# Reshaping a minibinder for a bacterial acetyltransferase

The target is [ribosomal protein bS18]-alanine N-acetyltransferase from Eubacteriales.

Target sequence: MVIRKASKEDIEAIYAIEVDSFSVPWSLESITKELENPVAYYLIAEEEGQVLGYAGLWDVVGEGQITNIAVRPSGRRKGIGKQLVDGLIAYGKEKNLEVLILEVRASNTPAINLYTGTGFTDIGRRKNYYTKPTEDAILMAYSIN

Starting binder sequence: HLSKKELEKLLKEFKKWNKQARKDLEKAERAVAATDDPSKKYDIFYKKFEKVYAKQDYFLPLLKKNRKVYNDFWELMRDIFALVTKR

Computed backbone of the complex, before any changes:
């Protein structure tokens, strides 16, 4: 298992994971632009040449907003999600960010458990934040500084 | 290094700017809701992101010294990100 910075060569693999993970996936063009975004930092998880997951954040005013963490079904139960989140935490520490923050669907117990297990804590709730279906978001944070 | 008078003027500018940025965001939210095209959603997001990000350095003296301004700016940025991450 290798955790490494995403590059242009990973765009197709990231798109495949997007389609599997989201009802409204980012397009290939959008992923391309996102990898060039100066505030963005993206990691991929690779095993034997196969991209199994990706995660990223945006660094604005010293706060890291995690954009996504997504793992292919074939990569589940290998600890990939944790390694990706740990990679983002390590980046945040390297860049001296203040905090990492995310929103997650209140019903997404696997993701919440993953974030809790890596050291994120529940800091609040945004009522009816998500649509299709309507659902609250849990706000979670990892304090760095 | 800004004087008290200069900081008060900048705060007044921030409040006006933030109010307008929120109105612009509401319009962008409606435009995103009106399309199923992921590339259009991303282009709407990126345009708003660029405008707000460009003001980061201008308002930096306030962001460093005023927690409410910092929170308001960050909340605006998070809601802009939500145009493409709320899924």
């Amino acid at each position: 298992m290798v955790i490494r910075k995403a590059s242009k060569e990973d765009i197709e693999a990231i798109y495949a994971i997007e389609v599997d993970s989201f009802s409204v996936p980012w397009s290939l063009e959008s992923i391309t632009k996102e990898l060039e975004n100066p505030v963005a930092y993206y990691l991929i998880a690779e095993e034997e040449g196969q991209v199994l997951g990706y995660a990223g954040l945006w660094d604005v005013v010293g706060e890291g907003q995690i954009t996504n963490i997504a793992v292919r079904p074939s990569g589940r139960r290998k600890g990939i999600g944790k390694q990706l989140v740990d990679g983002l935490i390590a980046y945040g520490k390297e860049k001296n960010l203040e905090v990492l923050i995310l929103e997650v669907r209140a019903s997404n117990t696997p993701a919440i458990n993953l974030y809790t297990g890596t050291g994120f804590t529940d800091i609040g709730r945004r009522k009816n934040y998500y649509t299709k279906p309507t659902e609250d978001a849990i706000l979670m944070a990892y304090s760095i500084n | 290094h800004l004087s008290k008078k200069e900081l008060e003027k900048l705060l007044k500018e921030f409040k006006k700017w933030n109010k307008q940025a929120r109105k612009d965001l509401e319009k962008a939210e409606r435009a995103v809701a009106a399309t199923d095209d992921p590339s259009k959603k991303y282009d709407i997001f990126y345009k708003k992101f660029e405008k707000v990000y460009a003001k980061q350095d201008y308002f930096l003296p306030l962001l460093k010294k005023n927690r409410k301004v910092y929170n308001d700016f960050w909340e605006l940025m998070r809601d802009i990100f939500a145009l493409v991450t709320k899924r």

All structures and binding outcomes here are computed predictions, not laboratory measurements.

## 1. Y70→F

In the binder's third helix, Y70 hydrogen-bonds to the target's E63. Could Y70→F boost predicted binding? No, binding likely stays level, and the starting design remains the best so far.

Phenylalanine rests against target V61 and E63 but lacks the hydroxyl needed for the hydrogen bond. That bond appears to be dispensable.

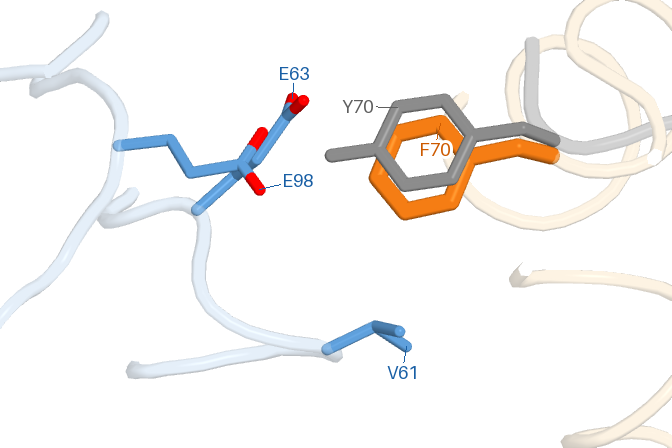
Y70→F, with the old side chain in gray, the new one in orange, and target residues V61, E63 and E98 in blue. The close-ups each come from a single predicted structure, whose polar contacts are dashed; the text counts only contacts that most of the models share.

## 2. K41→D

Binder K41, in the second helix, only grazes the target's V24. Is K41→D tolerated without loss of predicted affinity? No, affinity is expected to fall, and the change is dropped.

This candidate cannot be placed reliably on the target, so its contacts offer no explanation. The reversed charge or aspartate's poor fit in helices could be responsible.

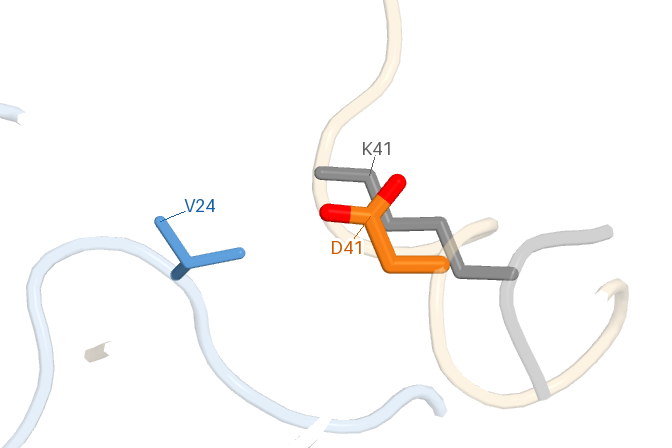
K41→D beside target residue V24.

## 3. K86→L

In the binder's terminal loop, K86 lies against target Y129 and Y130 and hydrogen-bonds to the backbone of Y129. With K86→L, would the modelled binder hold on more firmly? No, it is predicted to hold less firmly, so lysine stays.

Leucine still touches both tyrosines, but the hydrogen bond disappears, and binder T85 loses contact with target W58. Nonpolar contact alone seems a poor substitute for what lysine offers this target loop.

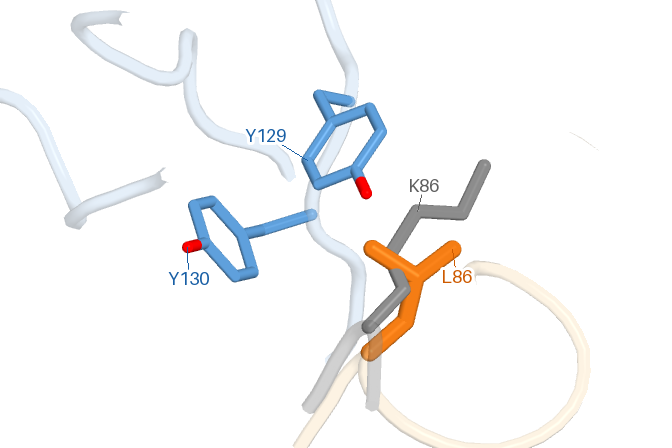
K86→L with target residues Y129 and Y130.

## 4. Y70→L

Binder Y70 still has its hydrogen bond to target E63. Does Y70→L push predicted affinity up or down? Up, by a large margin, making this candidate the best design so far.

Leucine settles against target V61. Binder F73 now reaches target V60, and salt bridges form from binder D36 and R67 to target K132 and E98, respectively, although binder Q56 and W74 lose hydrogen bonds. Since phenylalanine makes little difference here, the benefit probably comes from a smaller, branched side chain letting the helix seat differently.

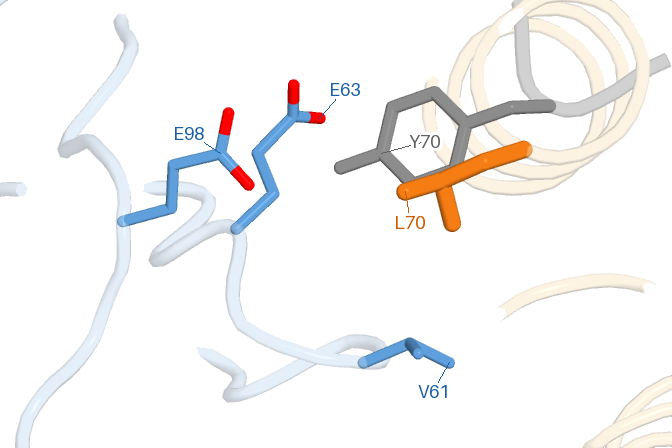
Y70→L near target residues V61, E63 and E98.

## 5. R87→K

The binder's end residue, R87, forms a salt bridge with target E18, leans on F22 and W26, and hydrogen-bonds to N68. What is the expected effect of R87→K? Binding is likely impaired relative to the best design so far, and arginine is retained.

Lysine preserves the links to target E18 and F22 but loses W26 and N68. Charge is apparently only part of the job: arginine's flat tip can also lie against aromatic rings while donating hydrogen bonds.

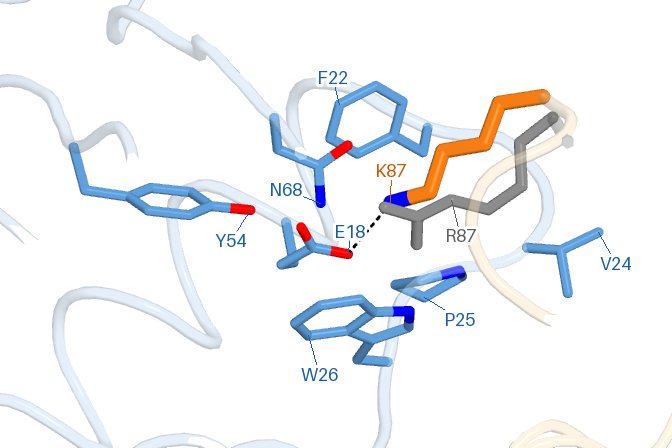
R87→K among target residues including E18, F22, W26 and N68.

## 6. R87→I

The same binder arginine spans target E18, F22, W26 and N68. How does R87→I alter the way the modelled binder recognises the target? Predicted recognition worsens, and the candidate is set aside.

Isoleucine finds no lasting contact, and neighbouring binder K86 loses its hydrogen bond to target Y129. A short hydrocarbon side chain seems to lack both the reach and the polarity for this patch.

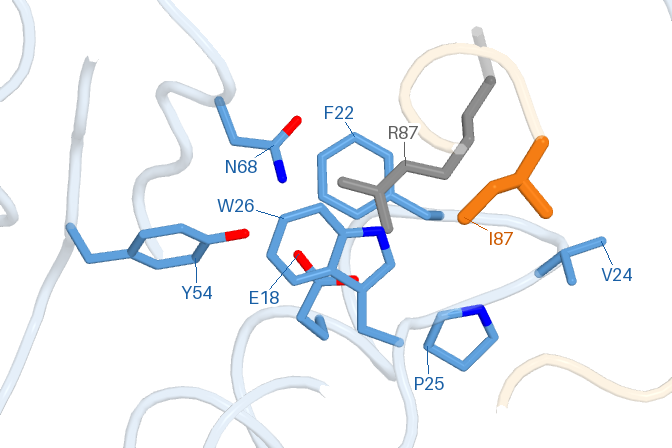
R87→I with surrounding target residues, including E18, F22, W26 and N68.

## 7. F73→A

Binder F73, in the third helix, presses against target V60 and V61. Could F73→A strengthen predicted binding? No, it likely reduces binding sharply, so phenylalanine stays.

Alanine makes no persistent contact with the target, and the salt bridge from binder D36 to target K132 also goes. Removing the ring probably leaves a gap over the valines, whose nonpolar surfaces favor being covered.

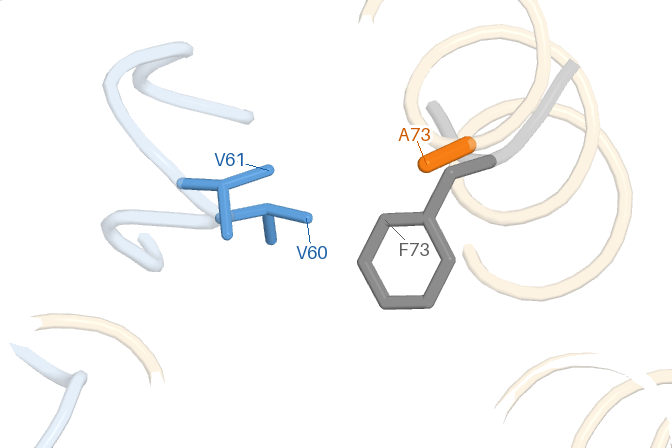
F73→A opposite target residues V60 and V61.

## 8. Y42→T

From the binder's second helix, Y42 meets a target helix, touching S30 and K33 and hydrogen-bonding to E34. Is Y42→T tolerated without loss of computed affinity? Yes, predicted affinity is about unchanged, though with no gain the change is not carried forward.

Threonine touches and hydrogen-bonds to target S30, while binder Y46 picks up contact with target K33. These replacements may offset the missing ring.

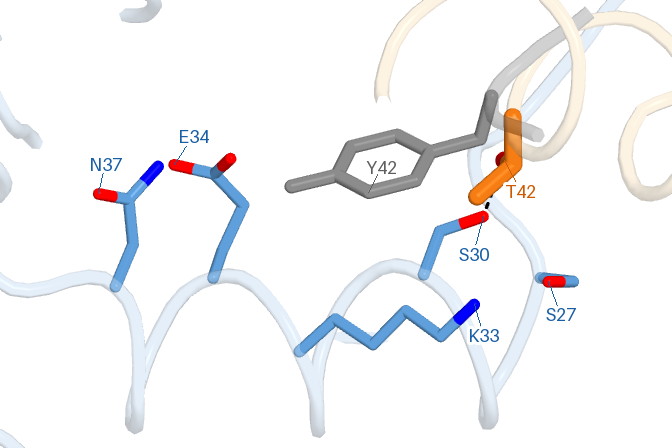
Y42→T alongside target residues S27, S30, K33, E34 and N37.

## 9. V69→A/F81→K

In the binder's third helix, V69 has no regular partner on the target, while F81 sits against target W58 and Q65. With V69→A/F81→K, would the modelled binder hold on more firmly? Yes, a firmer hold is predicted, and both changes enter the best design so far.

A69 likewise has no lasting partner. K81 keeps contact with target W58 and Q65, adds T67, hydrogen-bonds to the backbone of I66 and forms a salt bridge with E103. Its hydrocarbon stem and charged tip plausibly suit this mixed surface, but neither change is tested alone, so the credit belongs to the pair.

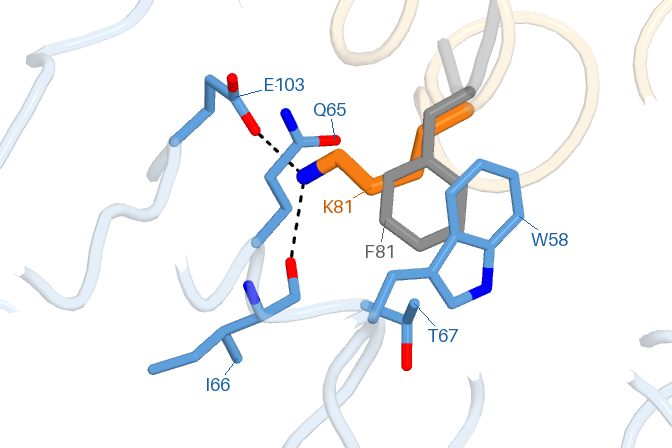
F81→K with target residues W58, Q65, I66, T67 and E103.

## 10. R78→A

Binder R78, in the third helix, now forms a salt bridge with target E63, touches Q65 and I101, and hydrogen-bonds through its own backbone to Q65. Does R78→A move predicted affinity up or down? Neither way, it seems, and arginine stays.

Alanine retains only the backbone hydrogen bond. Despite its contacts, the arginine side chain appears to offer little net benefit, perhaps because immobilising it and stripping away its water carry a cost.

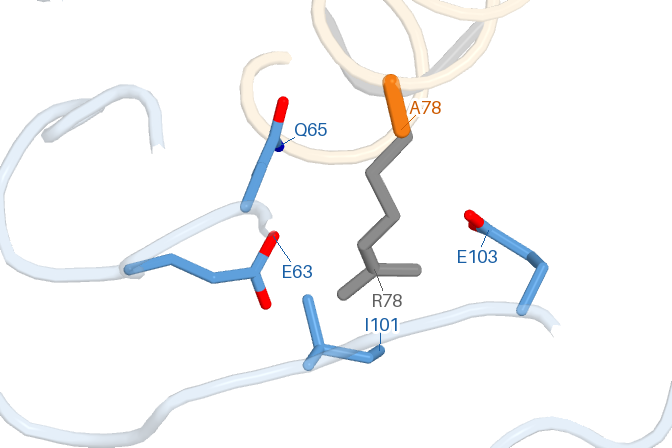
R78→A near target residues E63, Q65, I101 and E103.

## 11. R78→P

Binder R78 meets target E63, Q65 and I101 with its side chain, and Q65 with its backbone too. What binding outcome is expected from R78→P? Binding is likely to be severely impaired relative to the best design so far, and the change is discarded.

Proline touches target Q65, but the backbone hydrogen bond is gone. Because alanine is tolerated, the likely cause is distortion of the helix: proline's ring constrains the backbone and leaves no amide hydrogen for helical bonding.

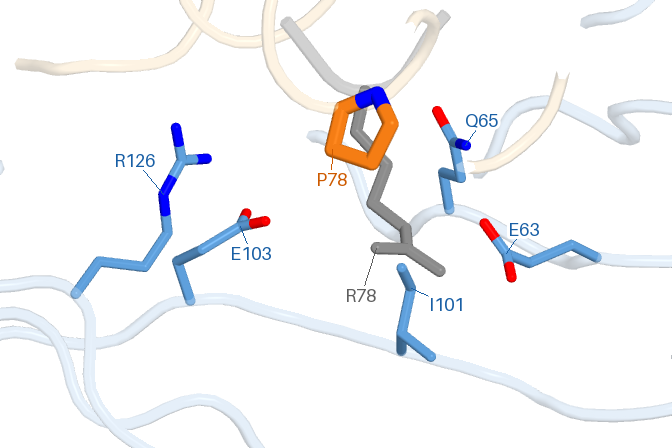
R78→P amid target residues E63, Q65, I101, E103 and R126.

## 12. F45→M

In the binder's second helix, F45 rests against target W58. How does F45→M alter modelled recognition of the target? Recognition is predicted to improve, and this becomes the best design so far.

Methionine keeps the W58 contact, while binder K41, Y46 and R78 gain close contact with target V24, N37 and E63, respectively. A flexible side chain may fit around the tryptophan more easily than a rigid ring, letting other residues settle in.

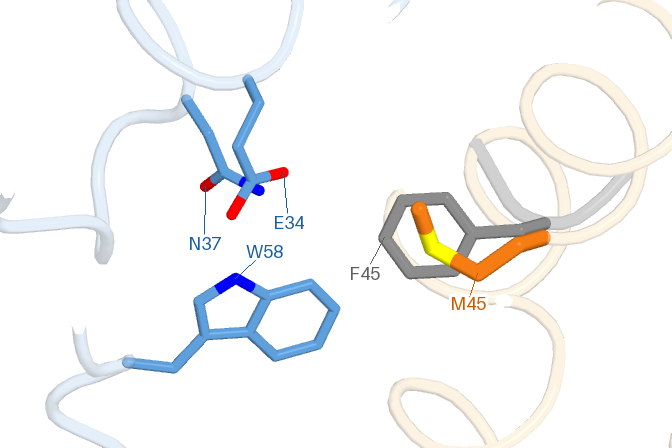
F45→M beside target residues E34, N37 and W58.

## 13. W74→R

Binder W74, in the third helix, lies against target V60, E63 and E98. It hydrogen-bonds to the backbones of V60 and V61, and through its own backbone to Q65. Could W74→R boost predicted binding? No, binding likely stays level, so tryptophan remains.

Arginine keeps the links to target V61, E63 and Q65, loses V60, and forms a salt bridge with E98. At this acidic edge, charge pairing may compensate for lost nonpolar contact.

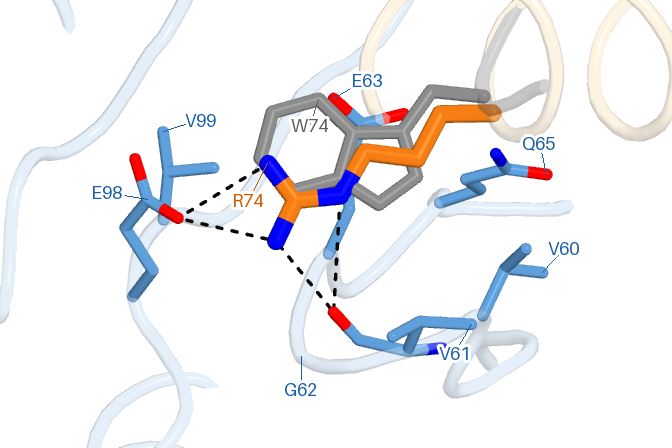
W74→R with target residues including V60, V61, E63, Q65 and E98.

## 14. F49→W/K81→T

Binder F49, in the second helix, covers target N37, P38, V39 and W58, while binder K81 engages target W58, Q65, I66, T67 and E103. Is F49→W/K81→T tolerated without loss of predicted affinity? No, computed affinity falls, and neither change is kept.

Tryptophan retains only target V39 and W58. Threonine merely brushes W58, Q65 and T67, losing the hydrogen bond to I66 and the salt bridge with E103. Threonine may be too short or tryptophan too bulky, but their effects cannot be separated.

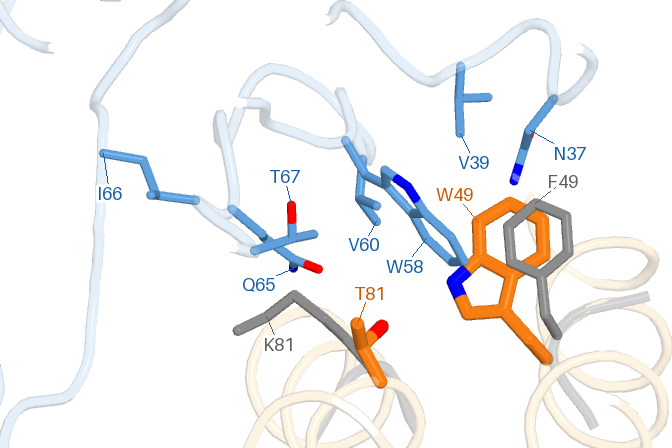
F49→W/K81→T with target residues including N37, V39, W58, Q65 and T67.

## 15. R67→V

Binder R67, in the third helix, forms a salt bridge with target E98. With R67→V, would the modelled binder hold on more firmly? No, it is expected to hold about as firmly as before, and arginine stays.

Valine has no consistent contact with the target. The lost salt bridge seems to contribute little, as is common when water competes for the charges.

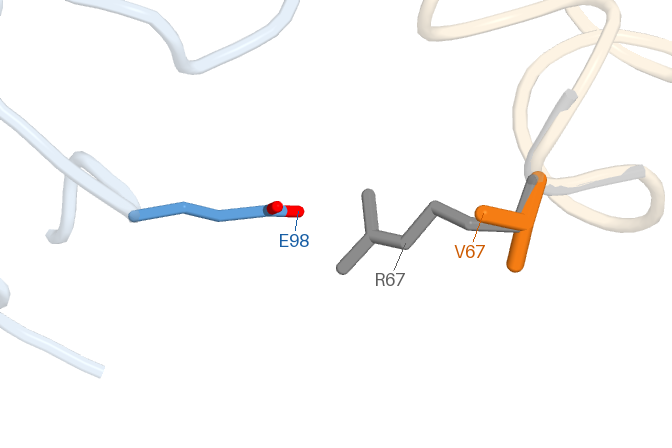
R67→V near target residue E98.

## 16. Y42→K/R78→L

Binder Y42 lies along target S30, K33 and E34, hydrogen-bonding to E34, while binder R78 engages target E63, Q65 and I101. Does Y42→K/R78→L push predicted affinity up or down? Down, and steeply, so both changes are dropped.

Lysine only skims target S30. Leucine still touches Q65 and I101 but loses the salt bridge and backbone hydrogen bond. Binder S39, K41 and M45 also lose their links to target S27, V24 and W58, suggesting that the second helix shifts. Each position tolerates a different substitution alone, so either new residue, or their combination, could be responsible.

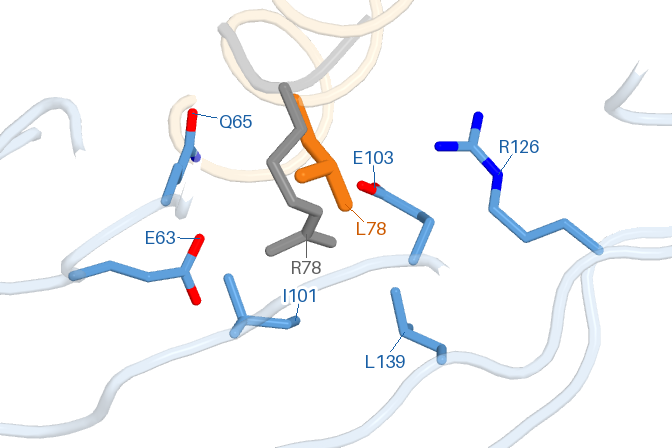
R78→L among target residues including E63, Q65 and I101.

## 17. D79→N

In the binder's third helix, D79 forms a salt bridge with target R126. What is the expected outcome of D79→N? Binding is likely comparable to that of the best design so far, which keeps its aspartate.

Neutral asparagine makes only glancing contact with R126, while binder I80 gains contact with target W58. The salt bridge may be worth little, or the new contact may make up for it.

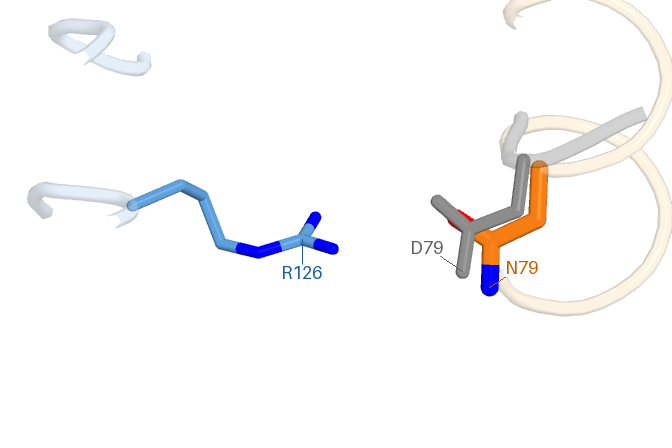
D79→N beside target residue R126.

## The best design and what the target wants

The best design overall carries F45→M/V69→A/Y70→L/F81→K and is predicted to bind far better than the start, with a confidently modelled interface.

Its sequence: HLSKKELEKLLKEFKKWNKQARKDLEKAERAVAATDDPSKKYDIMYKKFEKVYAKQDYFLPLLKKNRKALNDFWELMRDIKALVTKR

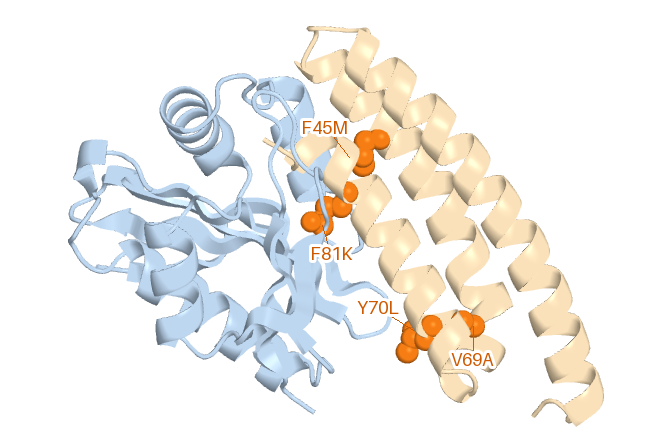
The whole final complex, with the target in pale blue, the binder in pale orange, and side chains that differ from the start as orange spheres.

The predictions favor well-fitted nonpolar side chains over the target's W58, V60 and V61. On the binder, that means flexible methionine at 45, leucine in preference to an aromatic ring at 70, and the bulk of phenylalanine at 73. Binder F49 and M77 extend this surface, though neither is tested alone.

They also favor long, positively charged side chains where close packing and polar bonding come together. Binder R87 serves target E18, F22, W26 and N68, and binder K86 serves target Y129 and Y130. Binder K81, reaching target E103, fits the same pattern, although its evidence comes only from paired changes.

There is more freedom at binder positions 67, 78 and 79, where individual salt bridges can go at little predicted cost. Threonine at 42 and arginine at 74 are also tolerated. The predictions argue against proline at 78, alanine at 73, aspartate at 41, leucine at 86, lysine or isoleucine at 87, and the combinations F49→W/K81→T and Y42→K/R78→L.